# Tuning an antibody against an immunity protein 35 domain

The target is an immunity protein 35 domain-containing protein from Collinsella.

Target sequence: MLTLEEAIKPILEEEAVDGYGPVCAYEGKYHWFVGFGFDGKMAPGDTPYAIDKETGKIDFFPIPFFLRGESPSAIELEMEKAHEVKIQ

Starting antibody Fv, numbered sequentially along each chain: VH: EVQLVESGGGLVQPGGSLRLSCAASGFPIGPYWIHWVRQAPGKGLEWVASIFSGAGSTSYADSVKGRFTISADTSKNTAYLQMNSLRAEDTAVYYCARALYARTSSGVQTLLYYWGQGTLVTVSS VL: DIQMTQSPSSLSASVGDRVTITCRASQSDAGIYVAWYQQKPGKAPKLLIYSDSNLLSGVPSRFSGSRSGTDFTLTISSLQPEDFATYYCQQSGKTAPFTFGQGTKVELK

Structure prediction before any mutation:
Amino acid sequence: MLTLEEAIKPILEEEAVDGYGPVCAYEGKYHWFVGFGFDGKMAPGDTPYAIDKETGKIDFFPIPFFLRGESPSAIELEMEKAHEVKIQ
Amino acid sequence: EVQLVESGGGLVQPGGSLRLSCAASGFPIGPYWIHWVRQAPGKGLEWVASIFSGAGSTSYADSVKGRFTISADTSKNTAYLQMNSLRAEDTAVYYCARALYARTSSGVQTLLYYWGQGTLVTVSS
Amino acid sequence: DIQMTQSPSSLSASVGDRVTITCRASQSDAGIYVAWYQQKPGKAPKLLIYSDSNLLSGVPSRFSGSRSGTDFTLTISSLQPEDFATYYCQQSGKTAPFTFGQGTKVELK
Repeated sequence: MLTLEEAIKPILEEEAVDGYGPVCAYEGKYHWFVGFGFDGKMAPGDTPYAIDKETGKIDFFPIPFFLRGESPSAIELEMEKAHEVKIQ
Repeated sequence: EVQLVESGGGLVQPGGSLRLSCAASGFPIGPYWIHWVRQAPGKGLEWVASIFSGAGSTSYADSVKGRFTISADTSKNTAYLQMNSLRAEDTAVYYCARALYARTSSGVQTLLYYWGQGTLVTVSS
Repeated sequence: DIQMTQSPSSLSASVGDRVTITCRASQSDAGIYVAWYQQKPGKAPKLLIYSDSNLLSGVPSRFSGSRSGTDFTLTISSLQPEDFATYYCQQSGKTAPFTFGQGTKVELK
């Protein structure tokens, strides 16, 4: 299982922009849910990344109704039960 | 079950203040944007303000900047809209809404799927 | 900011009619998407369509959405009694403001 720090590292390397970084984090059963932004702020309407705790893959939140007849998605249900964790 | 319930509407004089509440259940509000959208009588929908309380991020429509303040209390799972210096044109039904989480390879969309019933604010002398 | 100009402001129609509602975005930005909402009197809006043309689960197939450039269209192929309502388009892609069209009231003739 990846730690939160290990999970966000690839995103920070890809987005090496001054002031950009994690601003909030939540722990689900299978994912880290991490919001990113500038100067501690998320852009309005942005959503957290869902990062697989085992693989580090970024899973997209499918709009539940893209998958017709399956709503809400498993990731959305997991996020609804996630708990806040501190970011250093 | 996701649910949003607005309260705190009422009759207020111009220049007065009012605080609206949006009580959420079925999800924790911290990791979600909560939006206020208002509708003047017989008029269309107008976005007012949004908060992502887990990151302390807020945004306001130009029509309310400096007069309205959006906030949240995650321990009560409730968002608030503090409305100061009220004007007649602020008369509306105020809805709170939560978007679906909609991050795809093509980007992020704000899709207001969960709505409360609304609370009426009347600004009149 | 992207303004959404919706037309017509109202229309009268009979059950079985084909109804078309148009929304025009003020700009042709990449990443602009339109959602459509239905609202009945005394109720909150209900999301019908997202990403211009995708129906939410449970929305009848008589509803459809399309896009041509900056023009977005909601079509009801055969109007039913429960479809008499006000319809709004919304710019749903970019960050705030999340602007709405002014609405189209569909009334029974």

All structures and binding effects here are computed estimates that experiments would need to confirm.

## Heavy-chain Gly30→Leu

Heavy-chain Gly30 only grazes target Tyr26. On this prediction, Gly30→Leu would make binding much weaker than in the starting design, which remains the reference. The variant has no reliable modelled placement. Leucine may crowd the site, or the loop may need glycine's backbone freedom.

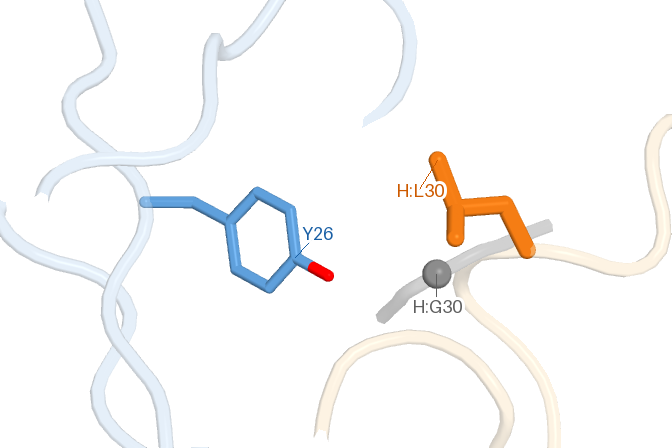
Heavy-chain Gly30→Leu beside target Tyr26, with the old side chain gray, the new one orange and target residues blue. Each close-up shows one of several predicted models, with close polar atoms joined by dashes; some don't hold up in repeat predictions, and the text doesn't count them.

## Heavy-chain Trp33→Lys

Heavy-chain Trp33 lies against the target loop from Met42 to Gly45 and hydrogen-bonds to the backbone of target Asp46. Lysine brings a large predicted loss of affinity. No dependable complex emerges, plausibly because a flexible, charged side chain cannot replace the broad indole ring.

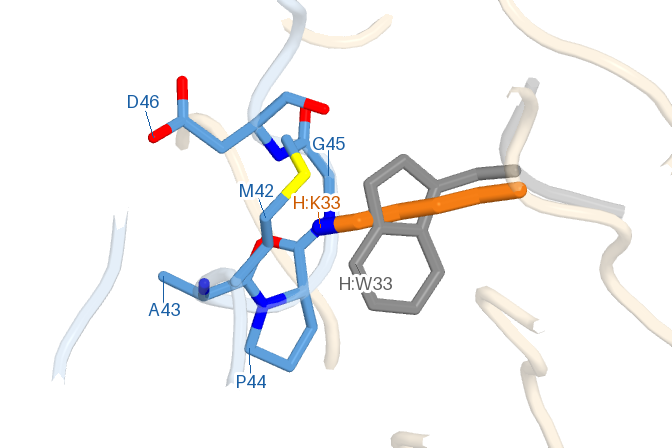
Heavy-chain Trp33→Lys, overlaid on the reference pose, with target Met42 through Asp46.

## Heavy-chain Arg98→Lys/Ala102→Asn

Heavy-chain Arg98 forms salt bridges with target Glu76 and Glu80, while heavy-chain Ala102 touches target Ile63. With both changes, affinity will probably decrease. The binding geometry is uncertain, and neither change can be singled out. Lysine keeps the charge but lacks arginine's reach and forked hydrogen-bonding group.

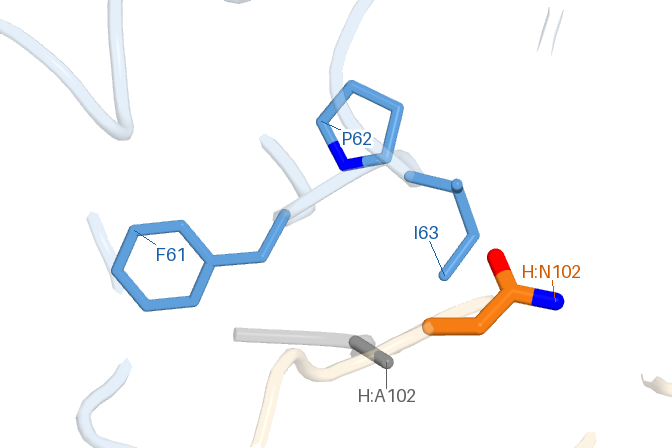
Heavy-chain Ala102→Asn near target Phe61, Pro62 and Ile63.

## Heavy-chain Pro28→Thr

Heavy-chain Pro28 rests against Glu80 on a target helix. For the threonine variant, predicted affinity improves, and it becomes the reference. Thr28 itself makes no lasting contact. Heavy-chain Ser57 and Tyr113 gain packing against target Met42 and Leu67 respectively, but heavy-chain Arg103 loses its salt bridge to target Asp46. These mixed shifts do not clearly explain the gain.

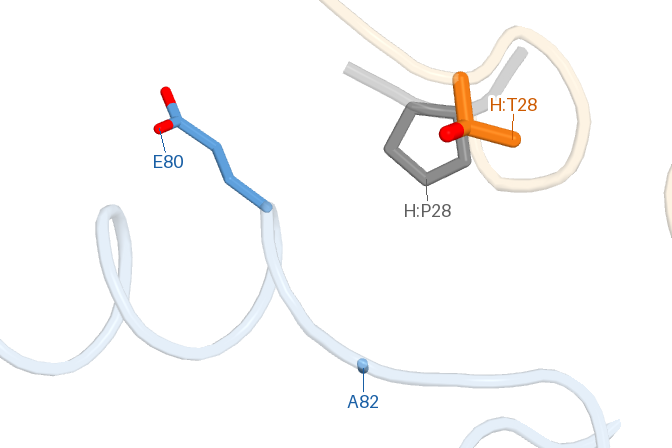
Heavy-chain Pro28→Thr near target Glu80 and Ala82.

## Heavy-chain Phe52→Tyr/light-chain Leu56→Val

Heavy-chain Phe52 sits against target Cys24, Met42 and Pro48, and light-chain Leu56 meets target Leu67. As modelled, these changes would make binding much weaker. The variant cannot be placed reliably. Either a hydroxyl in a nonpolar patch or valine's shorter reach could be responsible.

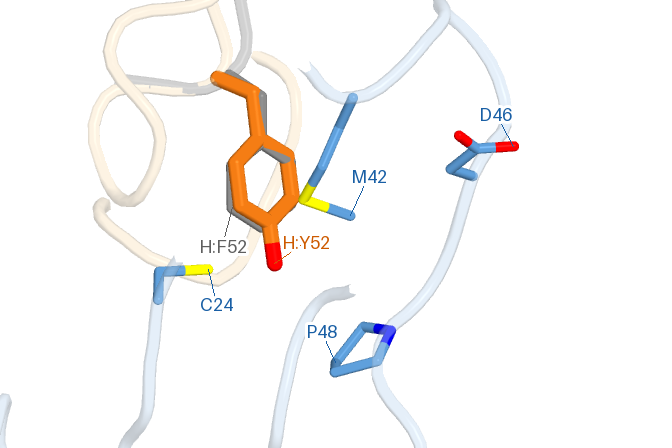
Heavy-chain Phe52→Tyr with target Cys24, Met42, Asp46 and Pro48.

## Heavy-chain Gly54→Phe/Tyr101→Leu

Heavy-chain Gly54 skims target Cys24, Tyr26 and Glu84, while heavy-chain Tyr101 contacts target Thr47, Pro48 and Met79. The pair gives a large predicted affinity loss, with no trustworthy bound structure. Phenylalanine may not fit where glycine did, though leucine's contribution cannot be separated.

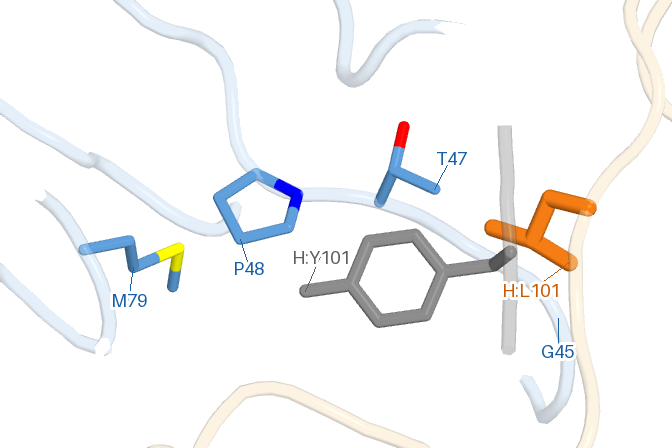
Heavy-chain Tyr101→Leu with target Thr47, Pro48 and Met79.

## Heavy-chain Arg103→Ala/Val108→His

Heavy-chain Arg103 hydrogen-bonds to target Thr47, leans on target Tyr49 and pairs backbones with target Phe61. Heavy-chain Val108 brushes target Gly45 and Thr47. With both replaced, affinity is expected to fall. His108 packs against target Thr47, but Ala103 keeps only glancing contacts, so the lost arginine network is a plausible cause.

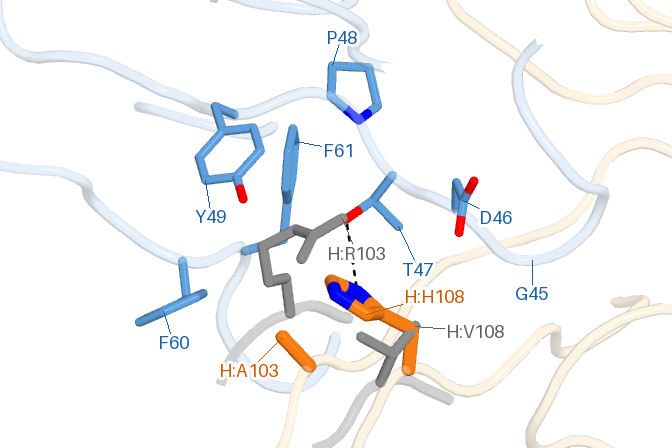
Heavy-chain Arg103→Ala/Val108→His with target Asp46, Thr47, Tyr49 and Phe61.

## Light-chain Ser51→Asp

Light-chain Ser51 just reaches target Ile63. For the aspartate variant, computed affinity holds steady, and the reference is kept. Asp51 finds no consistent partner, suggesting a peripheral position.

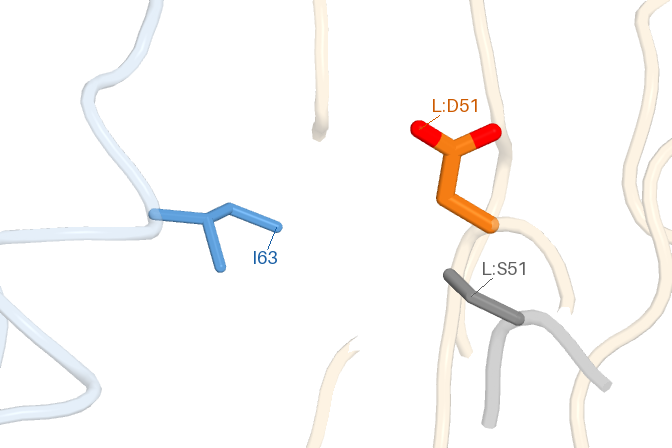
Light-chain Ser51→Asp near target Ile63.

## Heavy-chain Ala102→Tyr

Heavy-chain Ala102 offers target Ile63 only a methyl side chain. On this prediction, Ala102→Tyr would make binding stronger, and the change is carried forward. Tyr102 keeps that contact, and neighboring Arg103 regains its salt bridge to target Asp46. The ring probably covers more nonpolar surface and may steady the antibody loop.

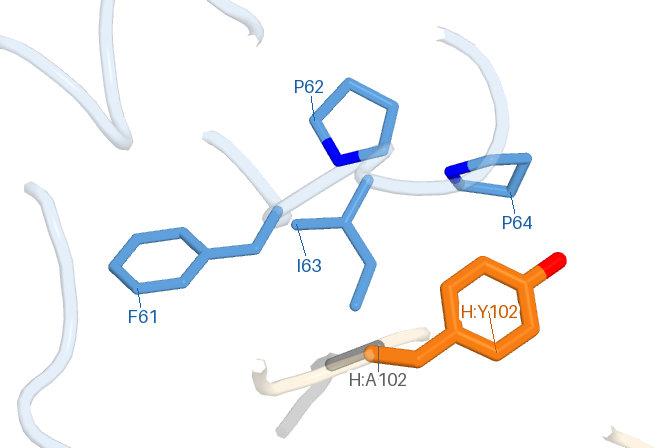
Heavy-chain Ala102→Tyr with target Phe61 through Pro64.

## Heavy-chain Trp33→Phe/Leu100→Tyr

Heavy-chain Trp33 holds the target's Met42–Asp46 stretch, and heavy-chain Leu100 touches target Phe66 and Leu67. This variant shows a large predicted loss. Phe33 retains some packing but lacks the ring NH to bond with target Asp46. Tyr100 shifts onto target Pro64, Phe65 and Phe66, while heavy-chain Arg103 loses its salt bridge and other contacts. Either change could have unsettled the interface.

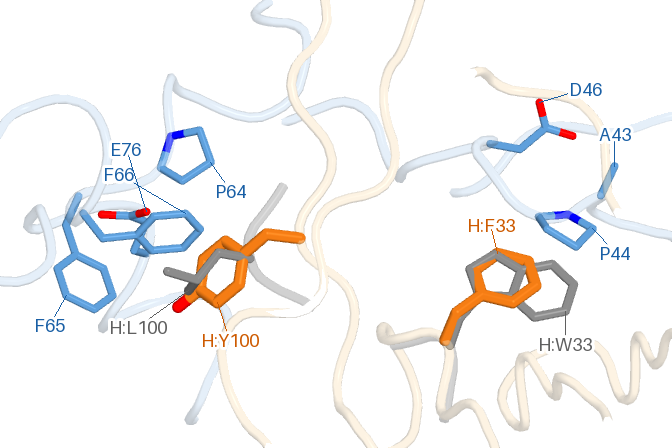
Heavy-chain Trp33→Phe/Leu100→Tyr with target Pro44, Asp46, Pro64 and Phe66.

## Heavy-chain Phe52→Tyr

Heavy-chain Phe52, against target Cys24, Met42 and Pro48, now changes alone. With tyrosine, predicted affinity drops sharply. The ring loses target Pro48, and heavy-chain Arg103 loses its interactions with target Asp46 and Tyr49. This nonpolar patch apparently accommodates a hydroxyl poorly, which could also account for the earlier paired result.

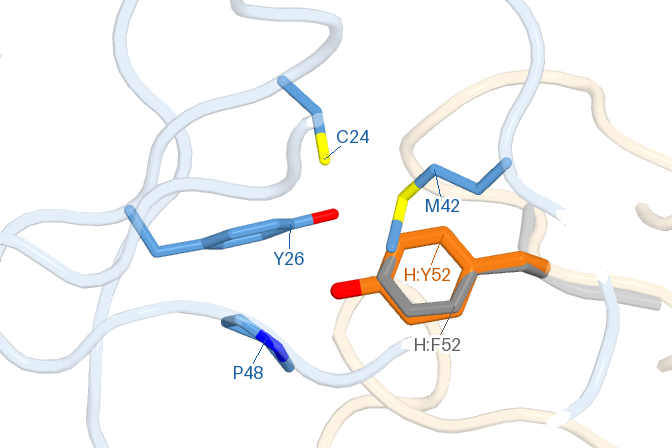
Heavy-chain Phe52→Tyr with target Cys24, Tyr26, Met42 and Pro48.

## Heavy-chain Pro31→Lys/Ala99→Gln

Heavy-chain Pro31 touches target Tyr26, whereas heavy-chain Ala99 has no regular partner. For this variant, modelled affinity improves greatly, making it the reference.

Lys31 keeps the tyrosine contact and hydrogen-bonds to the backbones of target Met79, Glu80 and Ala82. Gln99 bonds to the backbone of target Gly45, and heavy-chain Thr28 now bonds to target Glu80. Exposed carbonyls at a helix's end suit lysine's positive charge. Both longer side chains probably help, although their shares are unknown.

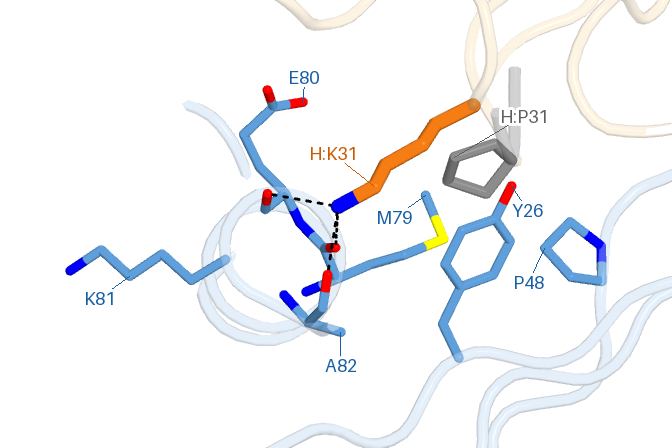
Heavy-chain Pro31→Lys with target Tyr26 and Met79 through Ala82.

## Heavy-chain Tyr32→Ala

Heavy-chain Tyr32 touches and hydrogen-bonds to target Glu76. As predicted, alanine would leave binding about the same, so the reference stands. Ala32 loses those contacts, and heavy-chain Leu100 and Tyr101 shed some packing. A hydrogen bond may add little when water can substitute for it.

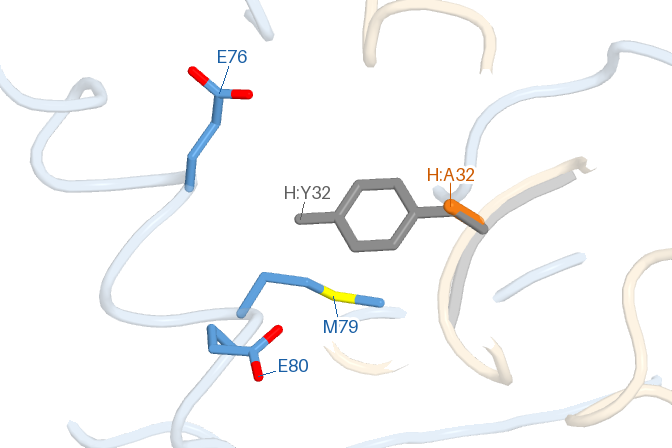
Heavy-chain Tyr32→Ala with target Glu76, Met79 and Glu80.

## Heavy-chain Tyr101→Ile/Val108→Thr

Heavy-chain Tyr101 contacts target Thr47, Pro48, Phe61 and Met79, while heavy-chain Val108 grazes target Asp46 and Thr47. The pair yields a predicted affinity gain and becomes the reference.

Ile101 settles against target Phe61, Glu76 and Met79. Thr108 touches target Asp46 and hydrogen-bonds to target Thr47, and light-chain Thr95 gains a bond to the backbone of target Pro44. Threonine adds polarity in a valine-sized shape, which may suit this loop, but neither change is tested alone.

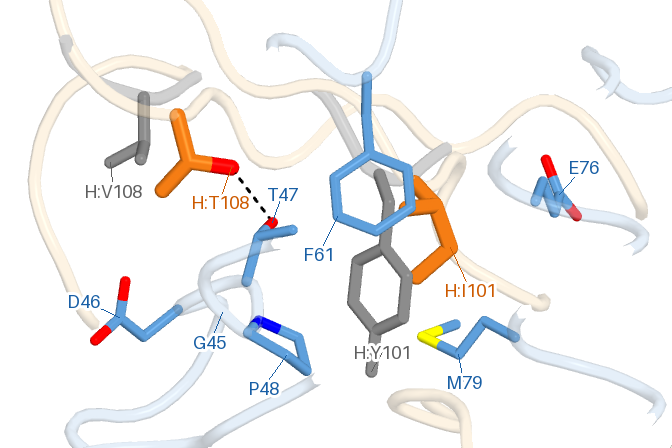
Heavy-chain Tyr101→Ile/Val108→Thr with target Asp46, Thr47, Phe61 and Met79.

## Heavy-chain Tyr114→Phe

Heavy-chain Tyr114 lightly brushes target Phe66. With phenylalanine, affinity is expected to stay put, and the change is not kept. Phe114 makes fuller contact with that ring, apparently to little effect.

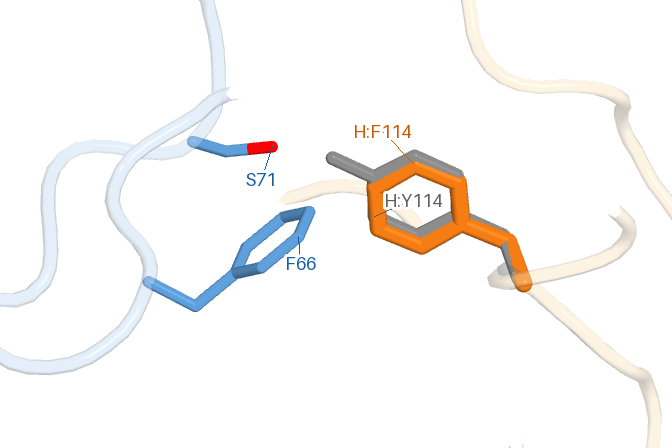
Heavy-chain Tyr114→Phe near target Phe66 and Ser71.

## Heavy-chain Ser57→Pro/Tyr113→Thr

Heavy-chain Ser57 hydrogen-bonds to the backbone of target Met42, and heavy-chain Tyr113 rests on target Phe66. For this variant, computed affinity declines steeply. Thr113 keeps its contact, but Pro57 cannot donate a hydrogen bond, and heavy-chain Ala55 and Leu100 lose packing. Proline may distort its loop, though removing the tyrosine ring could also matter.

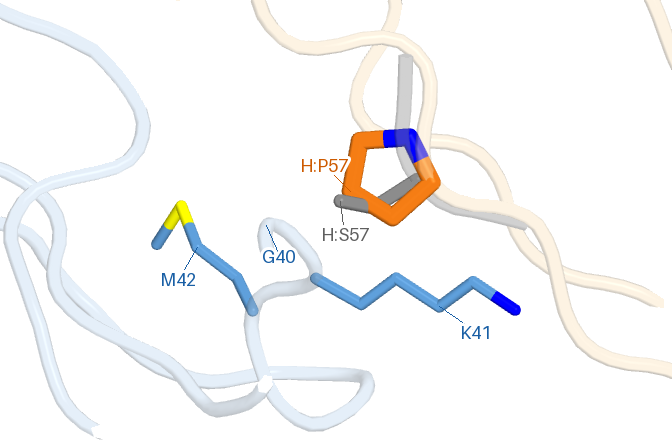
Heavy-chain Ser57→Pro with target Gly40, Lys41 and Met42.

## Heavy-chain Ile101→Trp

Heavy-chain Ile101 meets target Phe61, Glu76 and Met79. On this prediction, Ile101→Trp would make little difference to binding, and isoleucine stays. Trp101 additionally reaches target Thr47 and Pro48, while light-chain Thr95 loses its hydrogen bond. The site seems roomy, with no net reward for extra bulk.

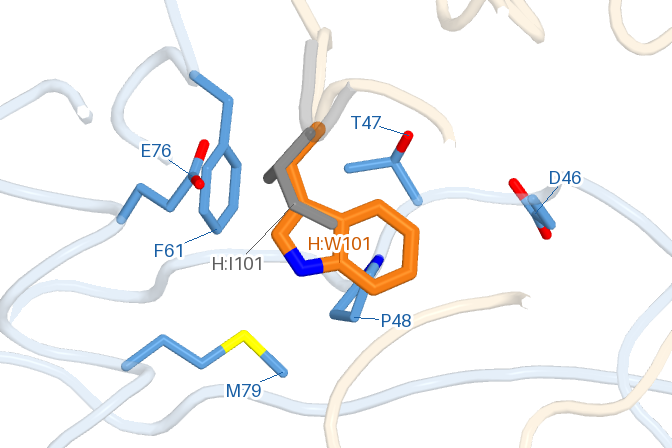
Heavy-chain Ile101→Trp with target Thr47, Pro48, Phe61 and Met79.

## Heavy-chain Leu100→Tyr/Thr104→Leu

Heavy-chain Leu100 lies against target Pro64 and Phe66, and heavy-chain Thr104 against target Phe60. The pair produces a large predicted loss. Tyr100 moves to target Leu67, Leu104 scarcely reaches target Phe60, and heavy-chain Tyr113 and light-chain Leu56 both lose target Phe66. Both variants containing Tyr100 fare badly, suggesting a poor fit, although each carries a second change.

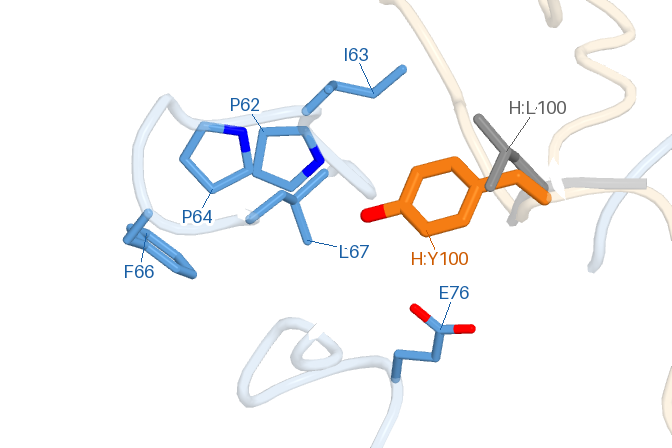
Heavy-chain Leu100→Tyr with target Pro64, Phe66 and Leu67.

## The resulting design

The best design carries heavy-chain Pro28→Thr/Pro31→Lys/Ala99→Gln/Tyr101→Ile/Ala102→Tyr/Val108→Thr, with the light chain unchanged. Its interface is confidently modelled, and its predicted binding is much stronger than the starting design's.

Final sequence: VH: EVQLVESGGGLVQPGGSLRLSCAASGFTIGKYWIHWVRQAPGKGLEWVASIFSGAGSTSYADSVKGRFTISADTSKNTAYLQMNSLRAEDTAVYYCARQLIYRTSSGTQTLLYYWGQGTLVTVSS VL: DIQMTQSPSSLSASVGDRVTITCRASQSDAGIYVAWYQQKPGKAPKLLIYSDSNLLSGVPSRFSGSRSGTDFTLTISSLQPEDFATYYCQQSGKTAPFTFGQGTKVELK

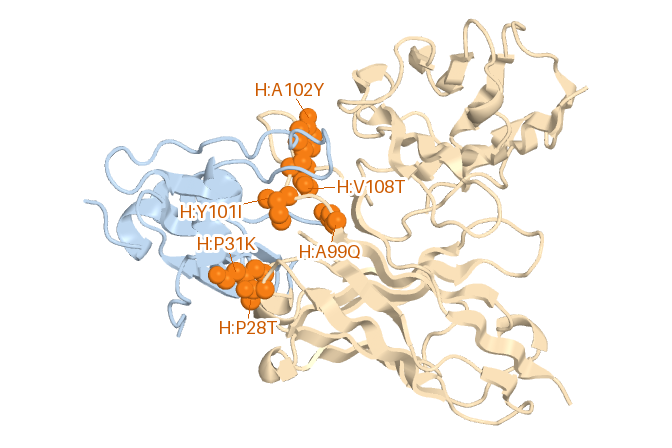
The final complex, with the target pale blue, the antibody pale orange and side chains that differ from the start as orange spheres.

## What this target wants from a binder

Around the target's Met42–Pro48 loop, the predictions favor tryptophan at heavy-chain 33 and phenylalanine at 52. They also favor hydrogen-bond donors facing that loop: heavy-chain Ser57, Gln99, Arg103 and Thr108. At the acidic target helix, they favor positive side chains at heavy-chain 31 and 98, with threonine at 28. Apart from Thr28, the evidence for these polar residues comes from paired changes.

Along the target's nonpolar Phe60–Leu67 loop, the preferred heavy-chain residues are leucine at 100, tyrosine at 102 and a hydrophobic side chain at 101, where isoleucine and tryptophan do similarly well. Heavy-chain 32 and 114 and light-chain 51 tolerate the changes tried.

The predictions argue most directly against leucine at heavy-chain 30, lysine at 33 and tyrosine at 52. Paired changes also counsel caution about bulk at heavy-chain 54, proline at 57, tyrosine at 100 and replacing the arginine at 98 or 103.